# Designing a minibinder for L-rhamnose mutarotase

A tryptophan on a helix, with glutamates close by, marks this site on L-rhamnose mutarotase from a Chloroflexota bacterium. A neighbouring stretch offers arginines and a leucine. All structures and binding effects here are calculated, and only experiments could confirm them.

Target sequence: MKTYAQTINLQNDPDRIARYKLEHTRVWPEVLAQIKTIGIQQMKIWQVGNQLFMYLETDDDFDLKRDFGRVREDPRSVEWNRWMAEEFQERSPFATGDDWWAPMELAFDLKGALGEPTH

Starting binder, 73 residues: QTKSEILMSKLSKENRKIVRKALKEAKKAAKKKGKGNNPVYIYRLIYKRLEEAGLDGFSAEESEGLYEYVKSN

Predicted complex (target, then binder):
């Protein structure tokens, strides 16, 4: 199992922030299915103010840069992601290509620092 | 043409009645909770009522049209 983190900001408007959170209580079934299909086992998105943090747990052979774009193989997922991006998010200045979320580098791993096995 | 006008024009006569009724009920419920001026809260209540009536599967554009409808009415 591998772990990844990504970050993006929402447009800093209280109504849009509240709507973003509401829409994520009812994510379309096709979007959920595609996330699982590409090798993502867990996805959690945290919010503070207009800041979002995404945590991923993935299959061992998953690579974020190579594989995350495979969500675009499902037309409903393309529509969902474009809707979220254009109506709610601000494209990160650290995003590349067609991505809006910025991938994050691991800065500290407690288990690694303690000499323990890591995921 | 606004996104709410596009949405309402695409709905059947029966479904337009369902949406209008859901808005009236959601606004009444929101006022009772002191949230009558909170369009996102009203929109949440409308979605619940529409789902109960069997109206779901909106596109992104239709969802924006519904939200615009809530804000305008």
């Amino acid at each position: 199992m591998k772990t990844y983190a990504q970050t993006i900001n929402l447009q800093n408007d209280p109504d849009r922030i509240a709507r973003y959170k509401l829409e994520h209580t009812r994510v379309w079934p096709e979007v959920l299915a595609q996330i699982k299909t590409i090798g993502i086992q867990q996805m959690k998105i945290w919010q503070v103010g207009n800041q979002l943090f995404m945590y991923l747990e993935t299959d061992d052979d998953f690579d974020l840069k190579r594989d995350f774009g495979r969500v675009r193989e499902d037309p409903r997922s393309v529509e969902w992601n474009r809707w979220m991006a254009e109506e709610f998010q601000e494209r990160s200045p650290f995003a590349t290509g067609d991505d809006w979320w910025a991938p994050m580098e691991l800065a500290f791993d407690l288990k690694g620092a303690l000499g323990e096995p890591t995921h | 043409q606004t996104k709410s006008e596009i949405l309402m024009s695409k709905l059947s006569k029966e479904n337009r009645k369902i949406v209008r009724k859901a808005l009236k009920e959601a606004k009444k419920a929101a006022k009772k909770k002191g949230k009558g001026n909170n369009p996102v809260y009203i929109y949440r209540l409308i979605y619940k009522r529409l789902e109960e009536a069997g109206l779901d599967g909106f596109s992104a554009e239709e969802s924006e049209g519904l939200y615009e409808y809530v804000k305008s009415n």

The binder's third helix lies against target Asp15, Ala18, Arg19, Leu22, Glu23 and Arg26, while its fourth meets Arg19, Glu79, Trp83 and Glu87. Every change is made in the binder, and each design is compared with its parent, the best design so far.

## 1. Arg44→Ile/Ala60→Gln

Arg44 rests on target Leu22, while Ala60 nestles against target Glu79 and Trp83, hydrogen-bonding to Glu79 through its backbone. What does Arg44→Ile/Ala60→Gln do?

It gives a much poorer predicted binder, with no reliable docked structure. Glutamine may crowd a space suited to alanine's methyl group, though either change could be responsible.

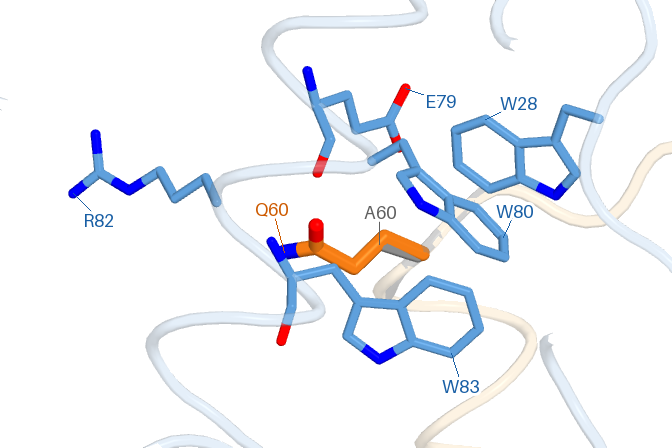
Ala60→Gln overlaid on the parent's pose near target Glu79 and Trp83, with the old side chain gray, the new one orange and target residues blue. Each close-up shows one of several predicted models, with close polar atoms joined by dashes; the discussion ignores those that don't recur across predictions.

## 2. Tyr47→Ser/Glu64→Arg

Tyr47 leans on target Arg26. Glu64 forms a salt bridge with target Arg19 and a hydrogen bond with Trp83, but lies near the like-charged Glu87. How does Tyr47→Ser/Glu64→Arg fare?

This is a poorer predicted binder. Ser47 and binder Tyr43 hydrogen-bond to Arg26, and binder Tyr67 to target Asp15. Arg64 pairs with Glu87, but its predecessor's two bonds disappear, as does binder Lys3's salt bridge to Glu87. Those losses may outweigh the gains.

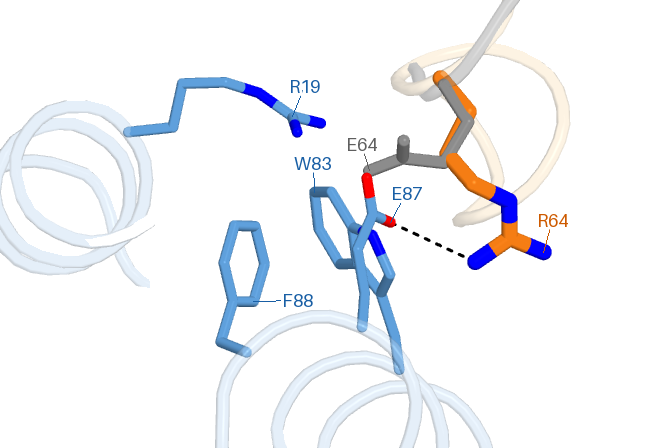
Glu64→Arg among target Arg19, Trp83 and Glu87.

## 3. Tyr43→Lys/Ala60→Leu

Tyr43 touches target Leu22 and hydrogen-bonds to Glu23, and Ala60 adjoins target Trp83. What follows from Tyr43→Lys/Ala60→Leu?

The result is a far poorer predicted binder whose placement is uncertain. Lysine could complement Glu23 but lacks the ring that covers Leu22, and leucine may be too bulky at 60.

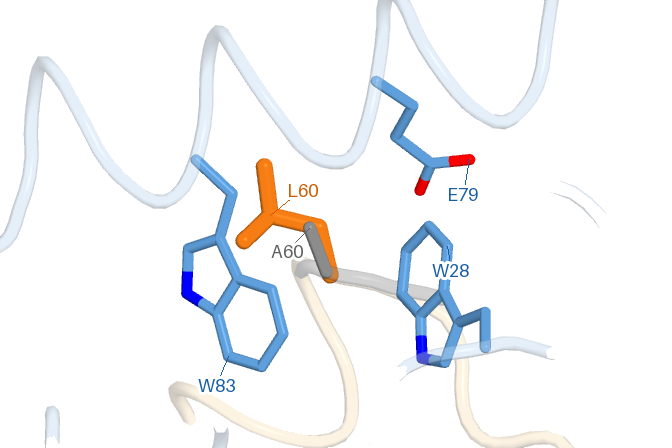
Ala60→Leu superimposed on the parent's pose beside target Glu79 and Trp83.

## 4. Tyr47→Gln

Tyr47's ring lies against target Arg26. What happens with Tyr47→Gln alone?

The design is a much poorer predicted binder and finds no convincing pose. In this parent, the ring's contact may be an important hold on Arg26.

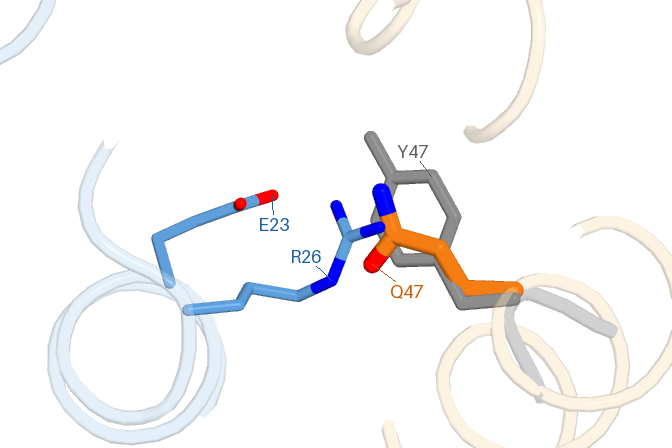
Tyr47→Gln laid onto the parent's pose near target Glu23 and Arg26.

## 5. Glu64→Phe/Tyr67→Trp

Glu64 bonds to target Arg19 and Trp83, and Tyr67 also rests on Arg19. How do the large rings of Glu64→Phe/Tyr67→Trp compare?

They make a far poorer predicted binder, without dependable docking. Phenylalanine can form neither of glutamate's bonds, and tryptophan may add crowding.

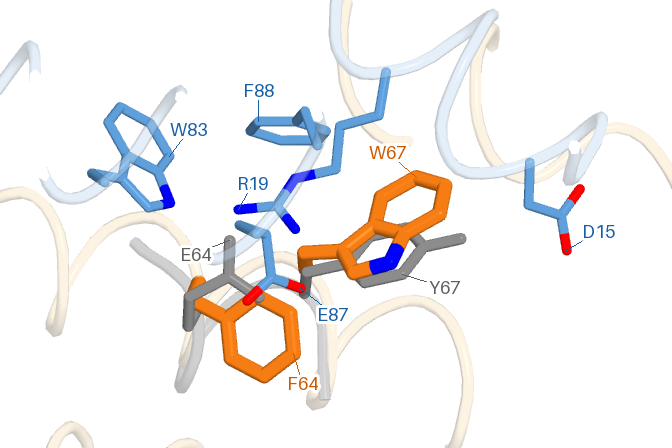
Glu64→Phe/Tyr67→Trp near target Asp15, Arg19, Trp83 and Glu87.

## 6. Pro39→Lys/Phe58→Met

Pro39 grazes target Asp15, and Phe58, in a loop, brushes target Trp28 and Arg76. What is the effect of Pro39→Lys/Phe58→Met?

A much poorer predicted binder results, with no settled pose. Such light contacts do not explain it; either residue may help shape the binder itself.

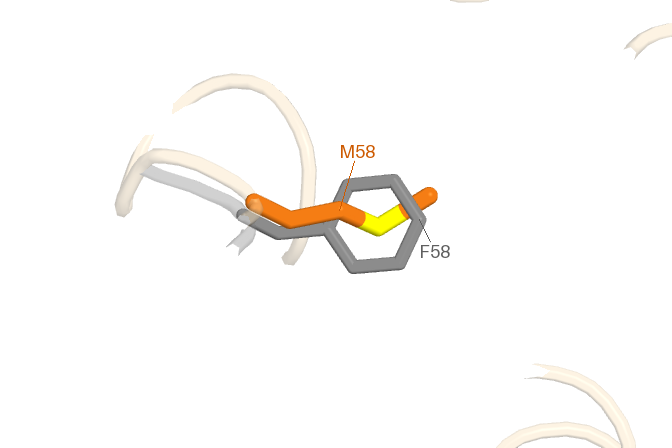
Phe58→Met overlaid on the parent's pose, with no target residue near enough to draw.

## 7. Thr2→Ser/Ala60→Lys

Thr2 has no lasting target contact, whereas Ala60 sits against target Glu79 and Trp83. Where does Thr2→Ser/Ala60→Lys lead?

It yields a far poorer predicted binder that cannot be placed reliably. Lysine is the likelier cause, its length perhaps outweighing any attraction to nearby glutamates.

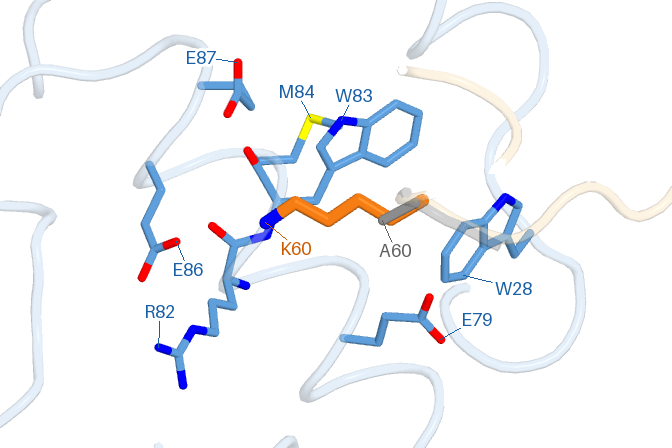
Ala60→Lys on the parent's pose near target Glu79, Trp83 and Glu87.

## 8. Ala60→Trp/Glu64→Asn

Ala60 and Glu64 both touch target Trp83, and Glu64 also pairs with Arg19. What comes of Ala60→Trp/Glu64→Asn?

This too is a much poorer predicted binder, with uncertain docking. Tryptophan adds great bulk, and neutral asparagine cannot keep the salt bridge; either could suffice.

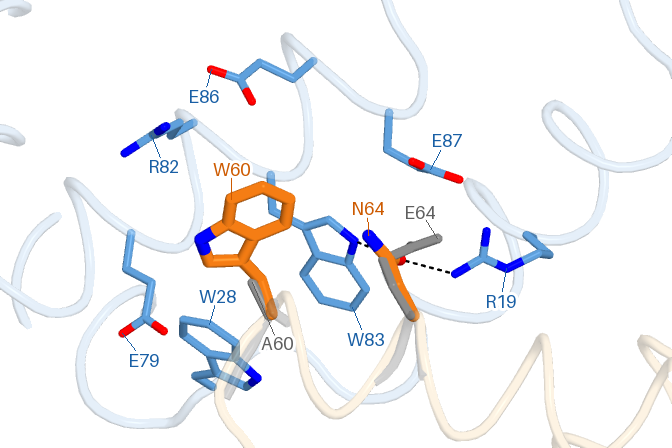
Ala60→Trp/Glu64→Asn near target Arg19, Glu79, Trp83 and Glu87.

## 9. Arg20→Glu/Ser59→Thr

Binder Arg20 makes no steady target contact, and Ser59 only skims target Trp28, Arg76 and Glu79. Does Arg20→Glu/Ser59→Thr matter?

It is about as good a predicted binder as the parent, which is retained. Glu20 stays out of contact and Thr59 skims the same residues, consistent with both lying outside the interface's core.

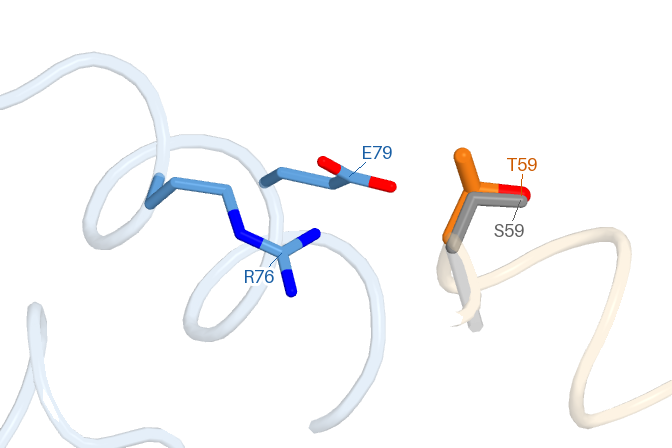
Ser59→Thr beside target Arg76 and Glu79.

## 10. Tyr41→Glu/Glu51→Asp

Neither Tyr41 nor Glu51, both on the third helix, touches the target consistently. What does Tyr41→Glu/Glu51→Asp bring?

It is a better predicted binder and becomes the parent. Asp51 forms a salt bridge with target Arg26, Glu41 makes no steady contact, and binder Val40 loses touch with target Asp15. The shorter acid plausibly positions its charge better, although a contribution from Glu41 cannot be excluded.

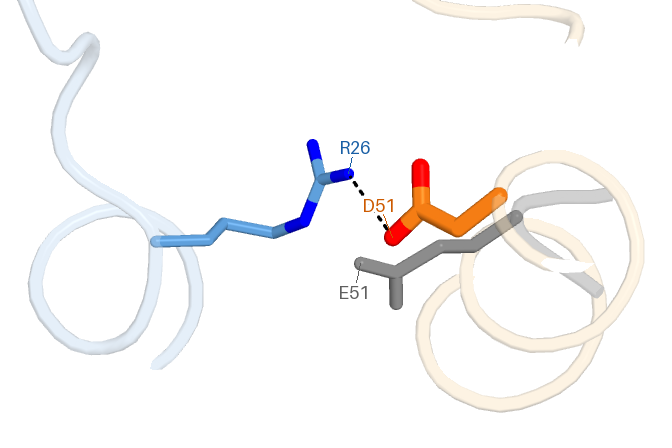
Glu51→Asp beside target Arg26.

## 11. Phe58→Val/Glu64→Arg

Phe58 lightly touches target Trp28 and Arg76, while Glu64 links target Arg19 and Trp83. How does the new parent take Phe58→Val/Glu64→Arg?

It becomes a far poorer predicted binder, lacking a trustworthy pose. Arginine puts positive charge near Arg19, but it still allowed docking in design 2, so suspicion also falls on valine.

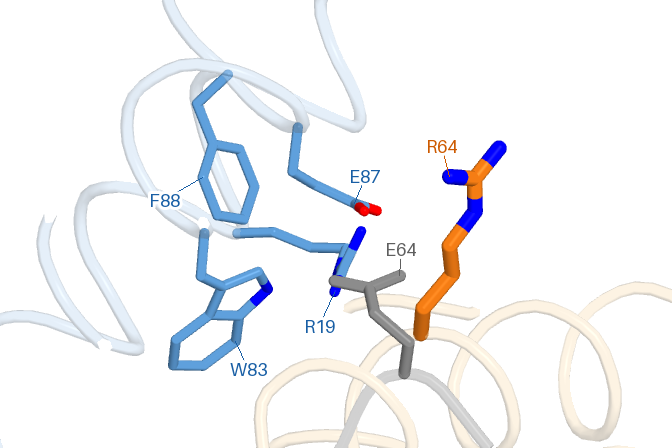
Glu64→Arg near target Arg19, Trp83 and Glu87.

## 12. Phe58→Ile

Phe58 sits at the fringe of target Trp28 and Arg76. What does Phe58→Ile do by itself?

This single change makes a much poorer predicted binder, with no clear docking. Target contacts hardly account for that. Since the methionine and valine designs also suffer, the ring may support the loop leading into the fourth helix.

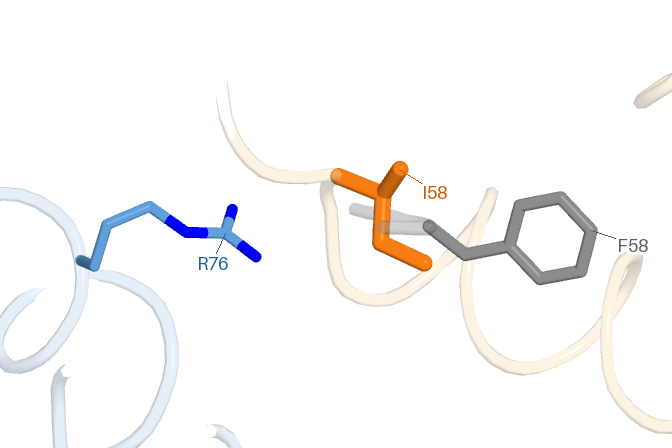
Phe58→Ile near target Arg76.

## 13. Arg44→Met/Ala60→Val

Arg44 contacts target Leu22, and Ala60 contacts target Glu79 and Trp83. How does the hydrophobic pair Arg44→Met/Ala60→Val perform?

The design is a far poorer predicted binder with an unresolved pose. Five larger residues at 60 now share this result, suggesting a tight fit, though each comes with a second change.

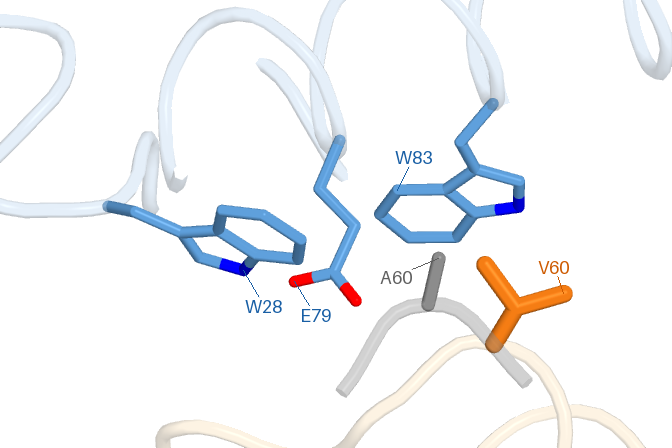
Ala60→Val near target Trp28, Glu79 and Trp83.

## 14. Val40→Glu/Arg44→Tyr

In this parent, Val40 rests on target Ala18 and Arg19, and Arg44 on Leu22. What about Val40→Glu/Arg44→Tyr?

The pair gives a poorer predicted binder. Both new residues touch Leu22, but Glu40 gives up valine's contacts and approaches the negative target Asp15. Binder Phe58 gains a backbone hydrogen bond to target Arg76, while Lys3 loses its salt bridge to target Glu87. Charge repulsion and a shifted fit may both contribute.

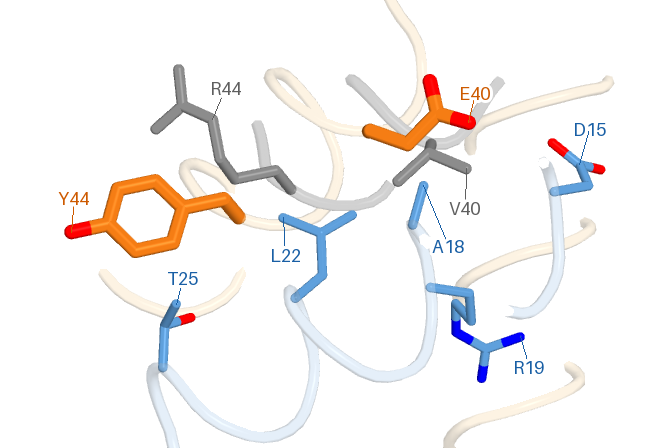
Val40→Glu/Arg44→Tyr near target Asp15, Ala18, Arg19 and Leu22.

## 15. Tyr47→Gln

Tyr47 still lies on target Arg26, which now also pairs with binder Asp51. What does Tyr47→Gln do in this setting?

Here it gives a better predicted binder, and the change is kept. Gln47 stays against Arg26, and binder Val40 regains target Asp15. Only positions 41 and 51 differ from design 4, so Asp51's hold on Arg26 may make the ring dispensable. A change's effect can depend on its neighbours.

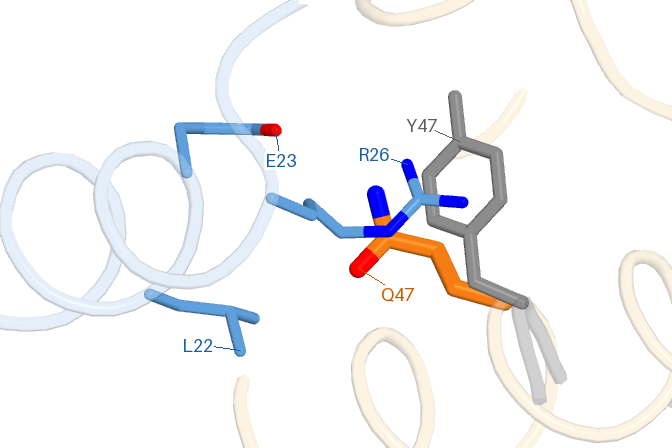
Tyr47→Gln near target Leu22, Glu23 and Arg26.

## 16. Val40→His/Tyr67→Leu

Val40 fits against target Asp15, Ala18 and Arg19, with Tyr67 also on Arg19. What results from Val40→His/Tyr67→Leu?

This is a much poorer predicted binder, and its position on the target is unclear. Histidine may be too large, and leucine removes a flat ring from beside the arginine.

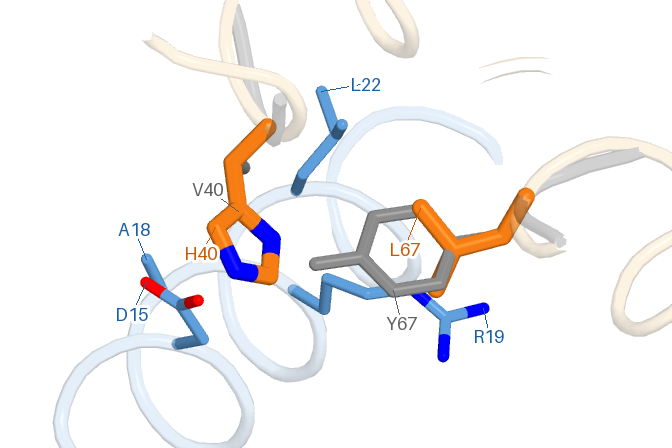
Val40→His/Tyr67→Leu overlaid on the parent's pose near target Asp15, Ala18 and Arg19.

## 17. Val40→Ile

Val40 meets target Asp15, Ala18 and Arg19. Does the one extra carbon of Val40→Ile make a difference?

It produces a far poorer predicted binder with no credible pose. The chemistry is nearly unchanged, so size is the probable cause, in keeping with the glutamate and histidine designs.

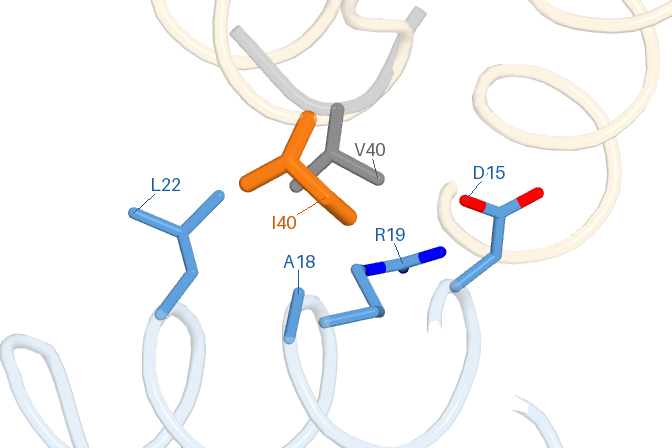
Val40→Ile near target Asp15, Ala18, Arg19 and Leu22.

## 18. Gln47→Leu/Ser59→Thr

Gln47 lies against target Arg26, and Ser59 brushes target Trp28, Arg76 and Glu79. How does Gln47→Leu/Ser59→Thr compare?

It is a better predicted binder, and both changes are carried forward. Leu47 and Thr59 keep the same partners, while binder Tyr43 loses its packing against target Glu23 but retains the hydrogen bond. Leucine may suit the nonpolar stem of Arg26. Threonine's quiet showing in design 9 points toward leucine, but neither change is isolated.

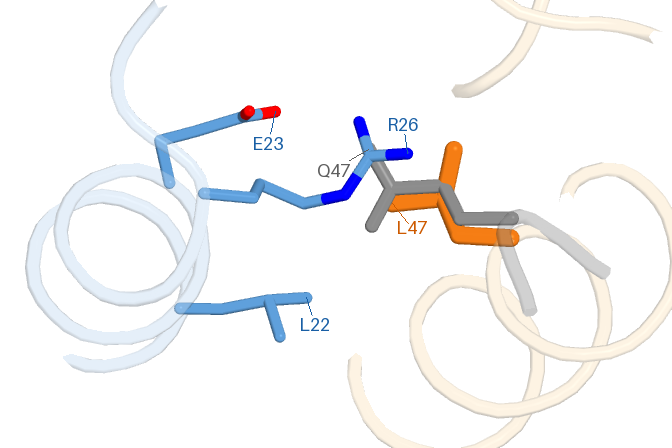
Gln47→Leu near target Leu22, Glu23 and Arg26.

## What this target wants

Design 18 is the best overall, a far better predicted binder than the start, with a confidently modelled interface. Its net changes are Tyr41→Glu/Tyr47→Leu/Glu51→Asp/Ser59→Thr.

Final sequence: QTKSEILMSKLSKENRKIVRKALKEAKKAAKKKGKGNNPVEIYRLILKRLDEAGLDGFTAEESEGLYEYVKSN

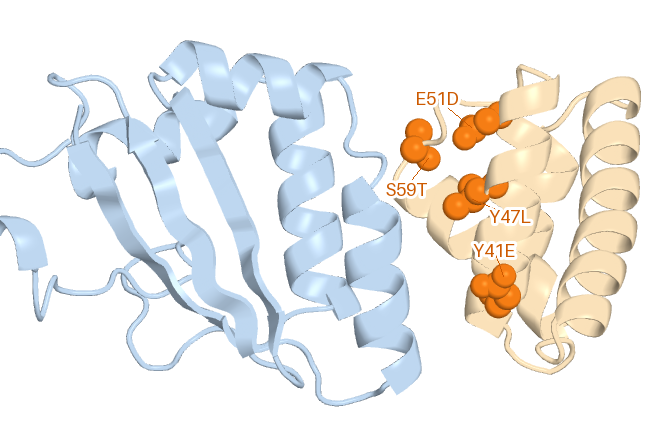
The final complex, with the target pale blue, the binder pale orange and side chains that differ from the start as orange spheres.

The predictions favor small binder side chains at two close contacts: Val40 against target Asp15, Ala18 and Arg19, and Ala60 against target Glu79 and Trp83. They favor acids facing the target's arginines, with Glu64 linking Arg19 and Trp83, and Asp51 pairing with Arg26. Once Asp51 and Glu41 are present, glutamine or leucine serves better than tyrosine at 47.

The best model also keeps binder Tyr43 and Arg44 on target Leu22, Tyr67 on Arg19, Ser63 on Trp83 and Lys3 paired with Glu87, though none is tested alone. The predictions argue against enlarging 40 or 60, removing the acid at 64, or replacing the ring of Phe58, however little it touches the target.